Designing a minibinder for a Flustrina LIM domain protein

How does a small protein hold on to a surface made largely of strands and loops? Exposed backbone wants hydrogen-bond partners, while the charged and aromatic side chains around it need suitable neighbours. That is the problem posed by our target, a LIM zinc-binding domain-containing protein from Flustrina. All the structures and binding outcomes here are computed, and none is measured.

The target sequence: MEHYNCSQCSNPLTGKRYVLRQDQPTCLTCYEDKFANKCEKCEKAIGTDFKDLSYKGRHWHESCFLCWGCQGSLANQQFVAKDNGLYCPDCYDGKFAQRCDTCSNTFKHGMQKFEYNGQKFHNECFTCSECSQPIGNNSFVPKEEGKLVCMTCYNDKFAQKCGKCGEVMVELVSQIVLDTS

The starting binder, 65 residues long: STKELIRRLEDYFEERYGVGFGMIANEREGPEPPENMTEEDKELFREFRELVYLYYRRRVKEAPQ

This is the structural model for those sequences.
């Protein structure tokens, strides 16, 4: 081992700082060029004079570890990773909180969420257009303009046109499609 | 491997608490465990912080004149 020469460029290290890498001395320039982690935001090496923030094999300068929503620092705090972005909890909730497609209000934790045709609803917003009762986990028939008809109302008012029935809309995707053409 | 253990700990805390943490890879400082963790998980979190530091630490030295 050459004690005071860079293992990569052979430049003298006498009186200089260096990185001992796998027992090989490396000058700071070669370290930054060849071995330092790269910042995910600025794509530049994280030199020895800067903090190196790590998350799931990715690295950032401290000054680059920022919320994509508000640009606030995420150093030393919790965050949510979403779609390659990093968000403080407040921005995550504001930007990605799911909303009812009827009333536009958010879903609170612990609330049921009914899904149909890519749309999401509170229990009280997932109702029959004919009787206004919640459909809940029961079967229903979709009508034009996004209207939904419970099976009781459908049988009472549209029985002679009963099509494909029996599919139940639960809190996750389940579709009932009627051919009305 | 140590890299695999780090990833499993990242996944453990994200699964249980719904959030990620940016660990300082080259200094012993880092985020404090949130107050809503159990005492057992707070101790595990501090061990996780130390593991990340030891894995990524840079051994900077100064050569004599």
């Amino acid at each position: 081992m050459e004690h005071y020469n860079c293992s990569q460029c052979s430049n003298p290290l006498t009186g200089k700082r260096y990185v001992l890498r796998q027992d090989q001395p490396t000058c700071l320039t070669c370290y930054e060029d060849k071995f330092a982690n790269k910042c995910e935001k600025c794509e530049k090496a994280i030199g020895t004079d800067f903090k190196d923030l790590s998350y799931k094999g990715r690295h950032w300068h401290e000054s680059c570890f920022l919320c994509w929503g508000c640009q606030g620092s995420l150093a030393n705090q919790q965050f949510v990773a979403k779609d390659n972005g990093l968000y403080c909890p407040d921005c995550y909730d504001g930007k990605f909180a799911q909303r009812c497609d009827t009333c536009s209000n958010t879903f609170k934790h612990g609330m049921q969420k009914f899904e149909y045709n890519g749309q999401k609803f509170h229990n009280e917003c997932f109702t029959c257009s004919e009787c206004s009762q919640p459909i809940g986990n029961n079967s229903f028939v979709p009508k034009e303009e996004g209207k939904l008809v419970c099976m009781t109302c459908y049988n009472d008012k549209f029985a002679q046109k009963c099509g494909k029935c029996g599919e139940v809309m639960v809190e996750l995707v389940s579709q009932i499609v009627l051919d009305t053409s | 491997s140590t890299k695999e253990l780090i990833r499993r700990l990242e996944d453990y805390f994200e699964e249980r608490y719904g959030v990620g943490f940016g660990m300082i890879a080259n200094e012993r400082e880092g985020p404090e465990p949130p107050e809503n963790m159990t005492e057992e998980d707070k101790e595990l979190f501090r061990e996780f912080r130390e593991l990340v530091y030891l894995y990524y630490r840079r051994r900077v030295k100064e050569a004599p004149q």

In the model, the binder's first helix lies against target Y55 and K56. A long binder loop pairs with the backbone of target D52, S54 and F79, and the binder's tail runs along target G15 to L20. Every substitution is made in the binder and judged against the template, the best design so far.

We begin with M23I, E27D and E62K, and the predicted interface is plausibly as stable as before. Loop position 23 bonds to target S54 through its backbone, which isoleucine does equally well. The shorter D27 all but loses target K51, and in the tail K62 trades target R17 for G15. We keep the starting template.

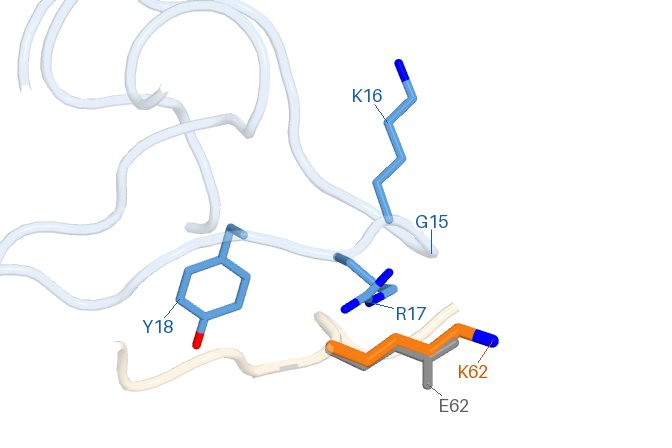
E62K near target G15, K16, R17 and Y18, with the old side chain in gray, the new one in orange and target residues in blue. Dashes in these pictures mark polar contacts in a single prediction; a bond that most other predictions lack is treated as absent in the text.

With V19T and E27Y, both in the long loop, we get a predicted stronger binder. Threonine is about the size of valine but carries a hydroxyl, and it adds a hydrogen bond to target Q78 and contact with F79. Tyrosine rests against target K51, as glutamate did. The new bond is an attractive explanation, although neither substitution is tested alone. This becomes the template.

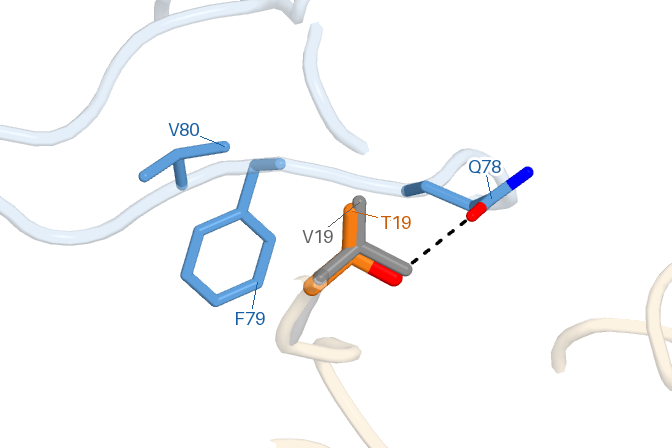
V19T beside target Q78, F79 and V80.

With G20A, predicted binding improves. The loop glycine offered only a backbone hydrogen bond to target F79. Alanine keeps it and sets a methyl group against the rings of target Y55 and F79, probably filling a small hydrophobic space. It may also steady the loop. We carry A20 forward.

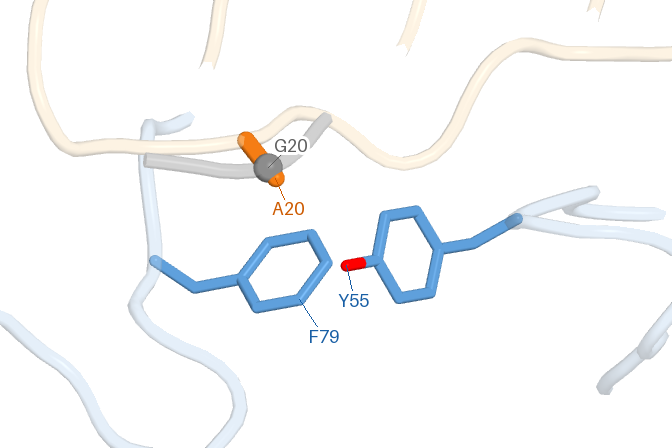
G20A with target Y55 and F79.

What do E15I and F21H do? They leave predicted affinity about where it was. Helix residue E15 only grazed the target, and isoleucine makes no lasting contact. In the loop, histidine keeps phenylalanine's contact with target Q78 but lets go of Q77, at no evident cost. The template stays.

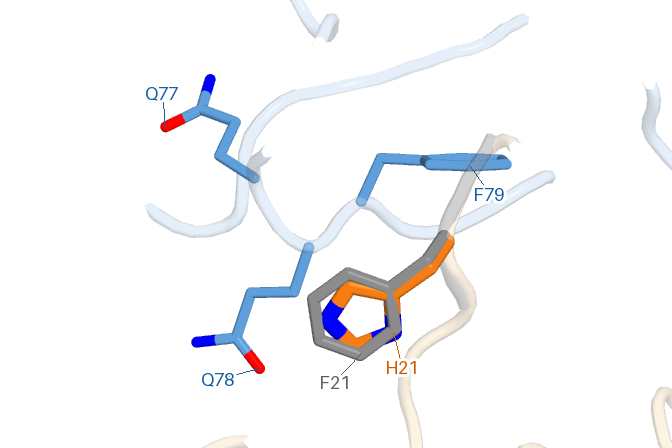
F21H alongside target Q77, Q78 and F79.

F21W is expected to leave the complex essentially unchanged. Tryptophan lies against the same target glutamines, Q77 and Q78, so the larger ring seems to find little extra to hold. We keep phenylalanine.

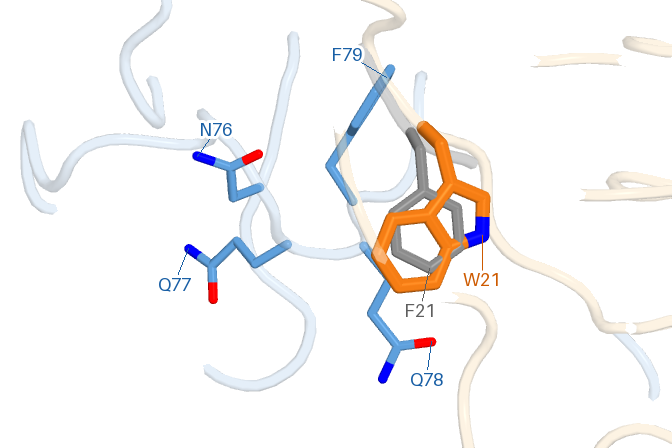
F21W next to target N76 through F79.

After G22A, the modelled interface is plausibly about as stable as the template's. Where the loop glycine only brushed the target, alanine reaches target L53 and F65, and binder I24 settles against target K51. A methyl evidently fits, but these contacts bring no clear gain, and we set the design aside.

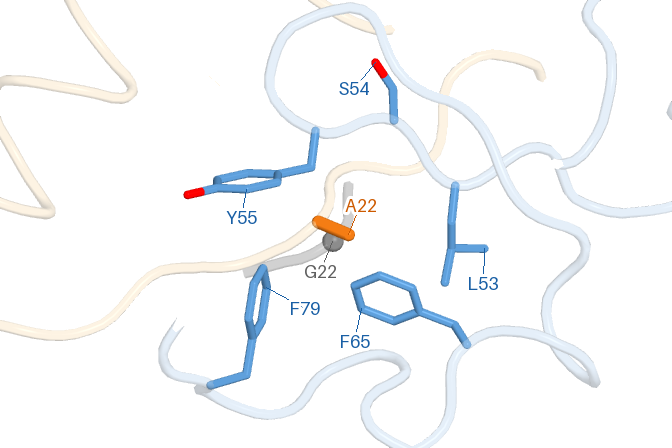
G22A among target L53, S54, Y55, F65 and F79.

The design with A20I, F21H and E29K is predicted to be a far weaker binder. Isoleucine retains alanine's contacts with target Y55 and F79, but its branched bulk may strain the loop. E29K removes a salt bridge to target K51 and replaces the acid with a positive charge. Binder N26 also loses some contact with target K51 and D52. Since H21 was tolerated earlier, suspicion falls on the other two substitutions. None is kept.

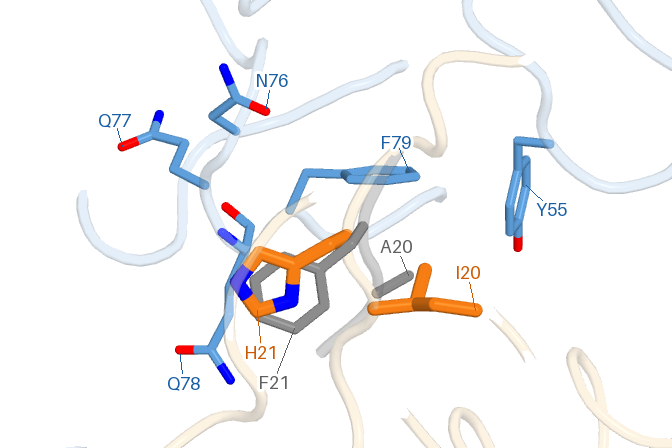
A20I and F21H with target Y55 and N76 through F79.

With T19N, N26S and P64Y, computed binding worsens. Asparagine at 19 preserves the hydrogen bond to target Q78. Serine at loop position 26, however, loses the bonds to the backbone of target F50 and D52, probably for lack of reach. In the tail, tyrosine gives up proline's contact with target Y4 and its backbone bond to G15. Either loss could account for the result, and the template stands.

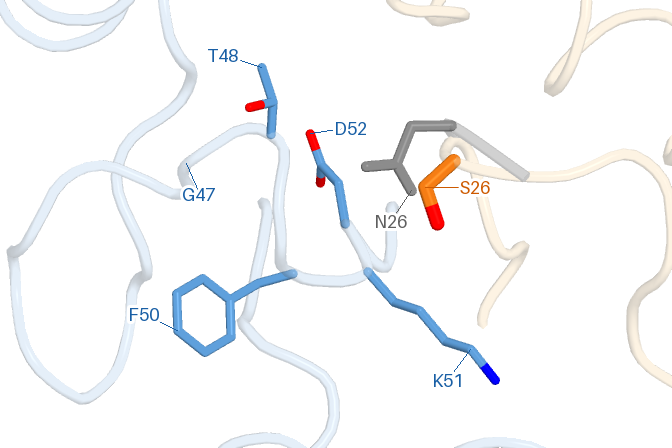
N26S near target F50, K51 and D52.

Here is what R7K and N26R do: they lower predicted affinity. Helix residue R7 was bonded to the backbone of target K56, and lysine drifts away. Arginine at 26 gains a salt bridge to target D52 and bonds to the backbone of G47 and F50, but gives up asparagine's bond to the D52 backbone and its close fit against K51 and D52. A new salt bridge does not guarantee a better design. We keep neither change.

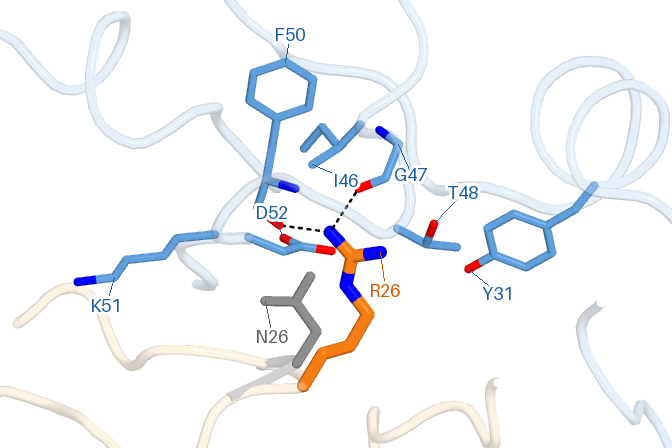
N26R with target G47, F50, K51 and D52.

R59Q, just before the tail strand, is expected to leave the complex about as strong as it was. Glutamine loses arginine's side-chain contact with target L20 but keeps the backbone hydrogen bond, which suggests that the backbone does the work here. The template is unchanged.

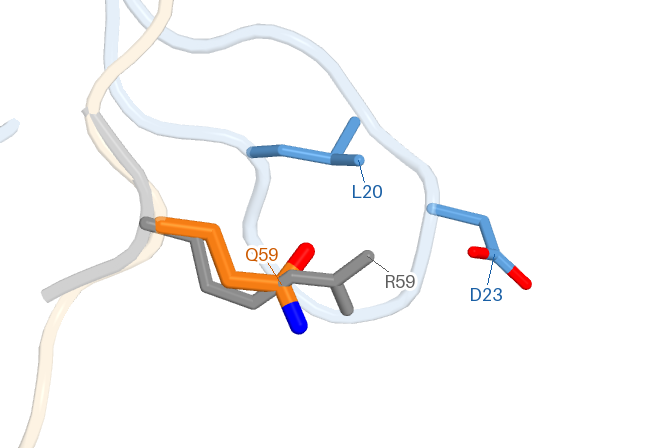
R59Q near target L20 and D23.

After G22A, R58Q and R59F together, the predicted interface is plausibly more stable. A22 again meets target L53 and F65. Q58 stays against target Y31, though without the hydrogen bond arginine made, and F59 keeps only the backbone bond to target L20. These contacts do not readily explain the gain. G22A alone made little difference, so shedding the arginines, or the combination, may matter. All three enter the template.

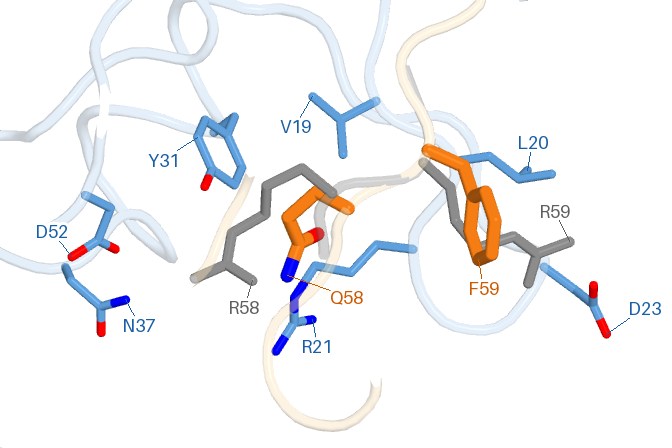
R58Q and R59F around target V19, L20 and Y31.

The variant with M23S and V60M is, by prediction, a much weaker binder. Serine preserves the backbone bond to target S54. In the tail strand, valine touched target T48, whereas methionine also reaches R17, Y18, V19 and L28. Those extra contacts may reflect crowding, and valine is the better strand former. Serine might also loosen the loop, so we cannot separate the causes. We discard both.

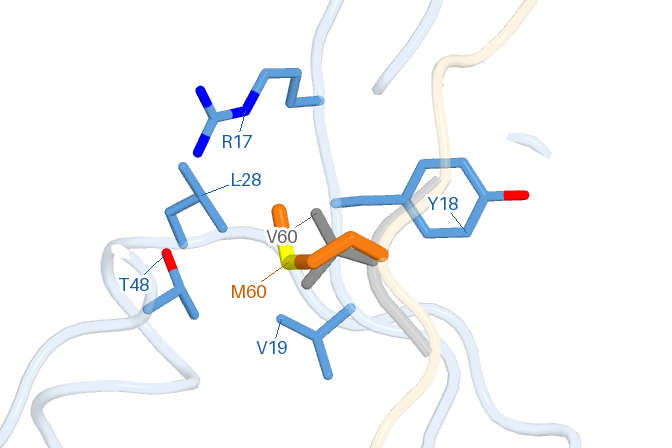
V60M amid target R17, Y18, V19, L28 and T48.

With E14A, predicted binding holds. The helix glutamate had a hydrogen bond to target Y55 and a salt bridge to K56, and alanine has neither. Perhaps these bonds barely repay the cost of displacing water, or perhaps binder D11, also paired with target K56, is enough. With nothing gained, E14 stays.

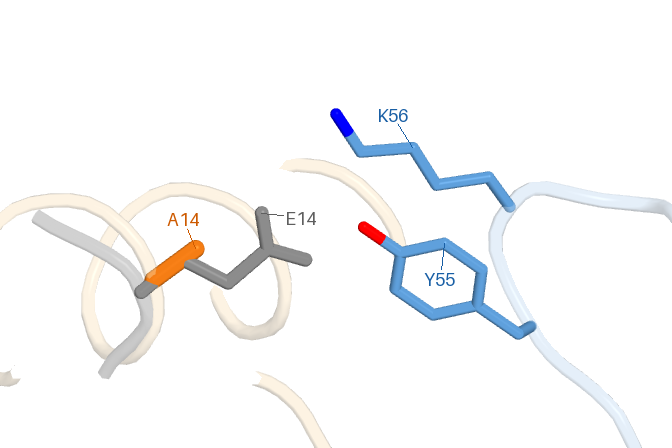
E14A beside target Y55 and K56.

R7H, F21Y and I24V together keep computed affinity roughly unchanged. Histidine still touches target K56, without arginine's positive charge close to that lysine. Tyrosine lies on target Q77 and Q78, and valine on K51, like the residues they replace. Such similar contacts fit a similar outcome, and we retain the template.

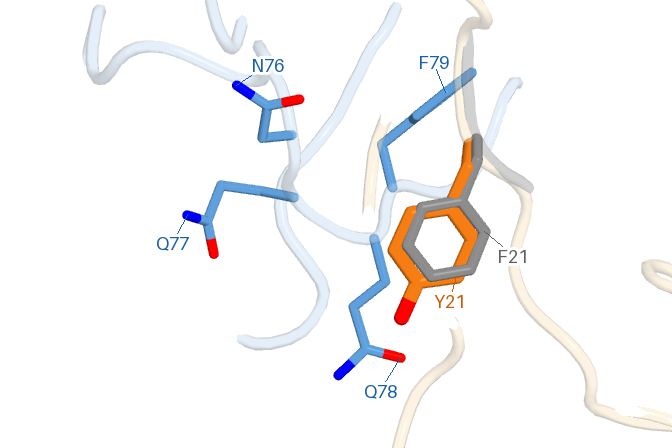
F21Y next to target N76 through F79.

A20M, I24W and F59W are expected to weaken the complex. All three add bulk. Methionine keeps alanine's contacts with target Y55 and F79, W24 spreads from target K51 to L53 and N76, and W59 leans on target L20. Meanwhile, binder E29 loses its salt bridge to target K51, and binder Y27 its bond to the backbone of target T48. The larger side chains may displace the loop, though we cannot say which is responsible. The template remains.

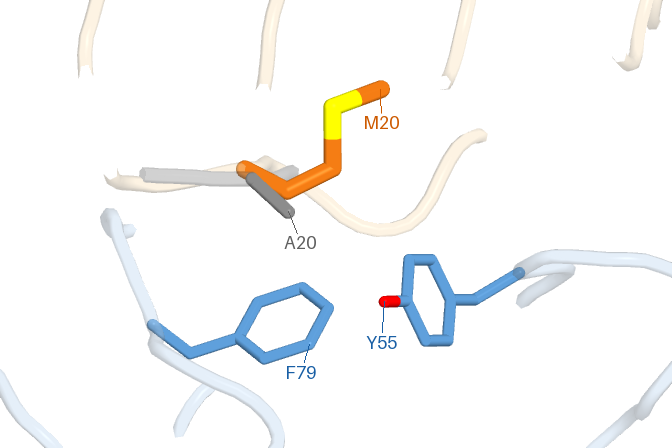
A20M with target Y55 and F79.

After Y56M, F59A and K61R, the modelled interface is plausibly no more or less stable. In the second helix, position 56 swaps target H59 for S54. A59 and R61 keep their backbone bonds to target L20 and Y18 respectively, although R61 no longer touches L20. Once more, backbone pairing seems to matter more than these side chains. We make no change.

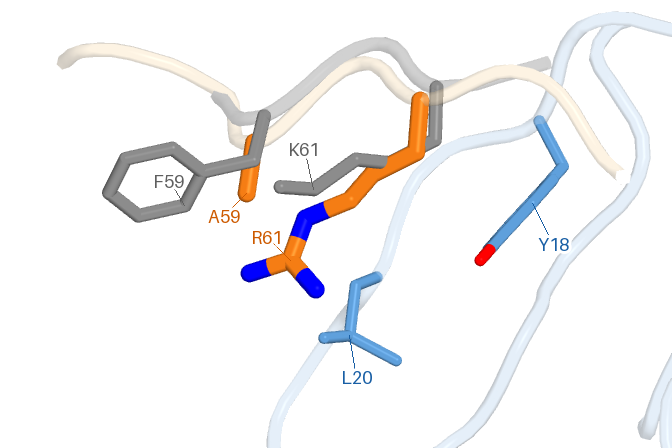
K61R and F59A along target Y18 and L20.

Combining F21T, Q58K and A63V gives a predicted weaker binder. Threonine nearly abandons target Q77 and Q78, where every ring at 21 found some contact. K58 adds target V19 to its contact with Y31. In the tail, V63 keeps alanine's contacts and adds target T14, but binder P64 loses both target Y4 and its backbone bond to G15. The missing ring and the loosened tail are both plausible causes, and we drop this design.

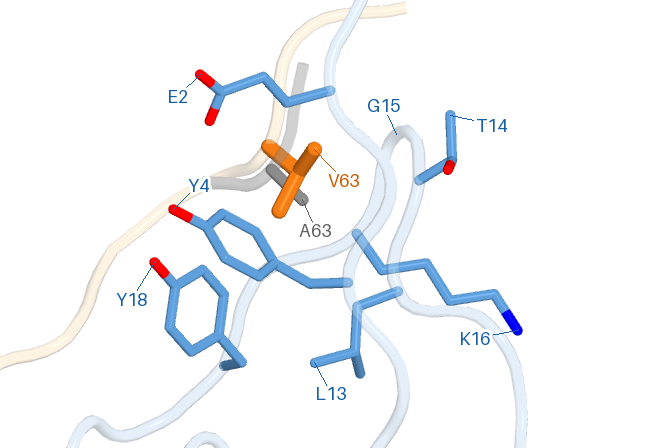
A63V among target Y4, L13, T14, G15, K16 and Y18.

With A63M, computed binding stays level. Methionine keeps the backbone bonds to target G15 and K16 and the contacts with Y4, L13 and Y18, and adds T14. Binder P64 slips off target Y4 but this time remains bonded to G15. There appears to be room for an unbranched side chain, without any benefit, so alanine stays.

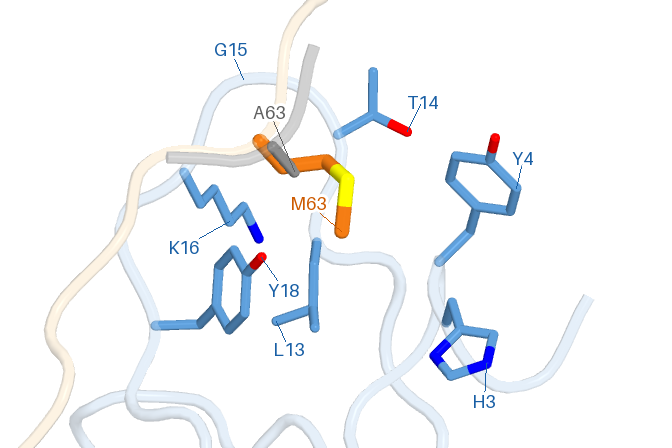
A63M among target Y4, L13, T14, G15, K16 and Y18.

The best design overall therefore carries V19T, G20A, G22A, E27Y, R58Q and R59F. It is predicted to bind far better than the start, with a confidently modelled interface.

Its sequence: STKELIRRLEDYFEERYGTAFAMIANYREGPEPPENMTEEDKELFREFRELVYLYYRQFVKEAPQ

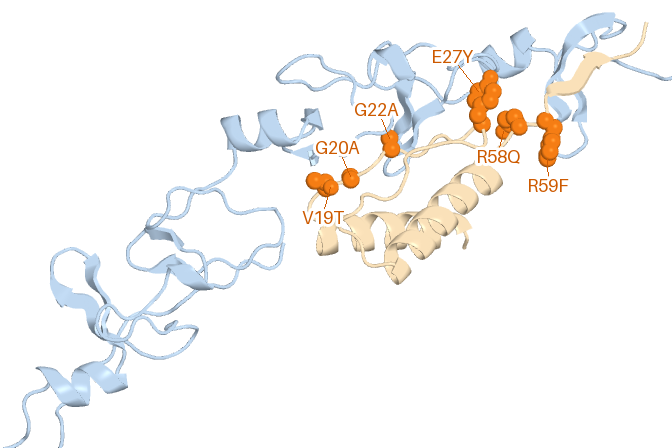
The final complex, with the target in pale blue, the binder in pale orange and side chains that differ from the start as orange spheres.

So what does this target want? The predictions favor a binder that pairs backbone with backbone in two places: loop positions 20, 23 and 25 with target F79, S54 and D52, and tail positions 59, 61, 63 and 64 with target L20, Y18, K16 and G15. The clearest side-chain preference is alanine at 20, against target Y55 and F79. The favored loop also has a hydrogen-bonding residue at 19 for target Q78, a ring at 21, glycine or alanine at 22, asparagine at 26, and tyrosine at 27 with glutamate at 29 for target K51. The favored tail has glutamine at 58, valine at 60 and proline at 64. Most of these preferences come from grouped substitutions and remain tentative. Position 59 accepts varied side chains, and the acid at 14 appears dispensable.

The predictions argue, with the same caution, against bulk at 20, 24 and 60, a positive charge at 29, and changes that pull N26 or P64 away from the target's backbone. Here, extra contacts alone are a poor guide to predicted binding.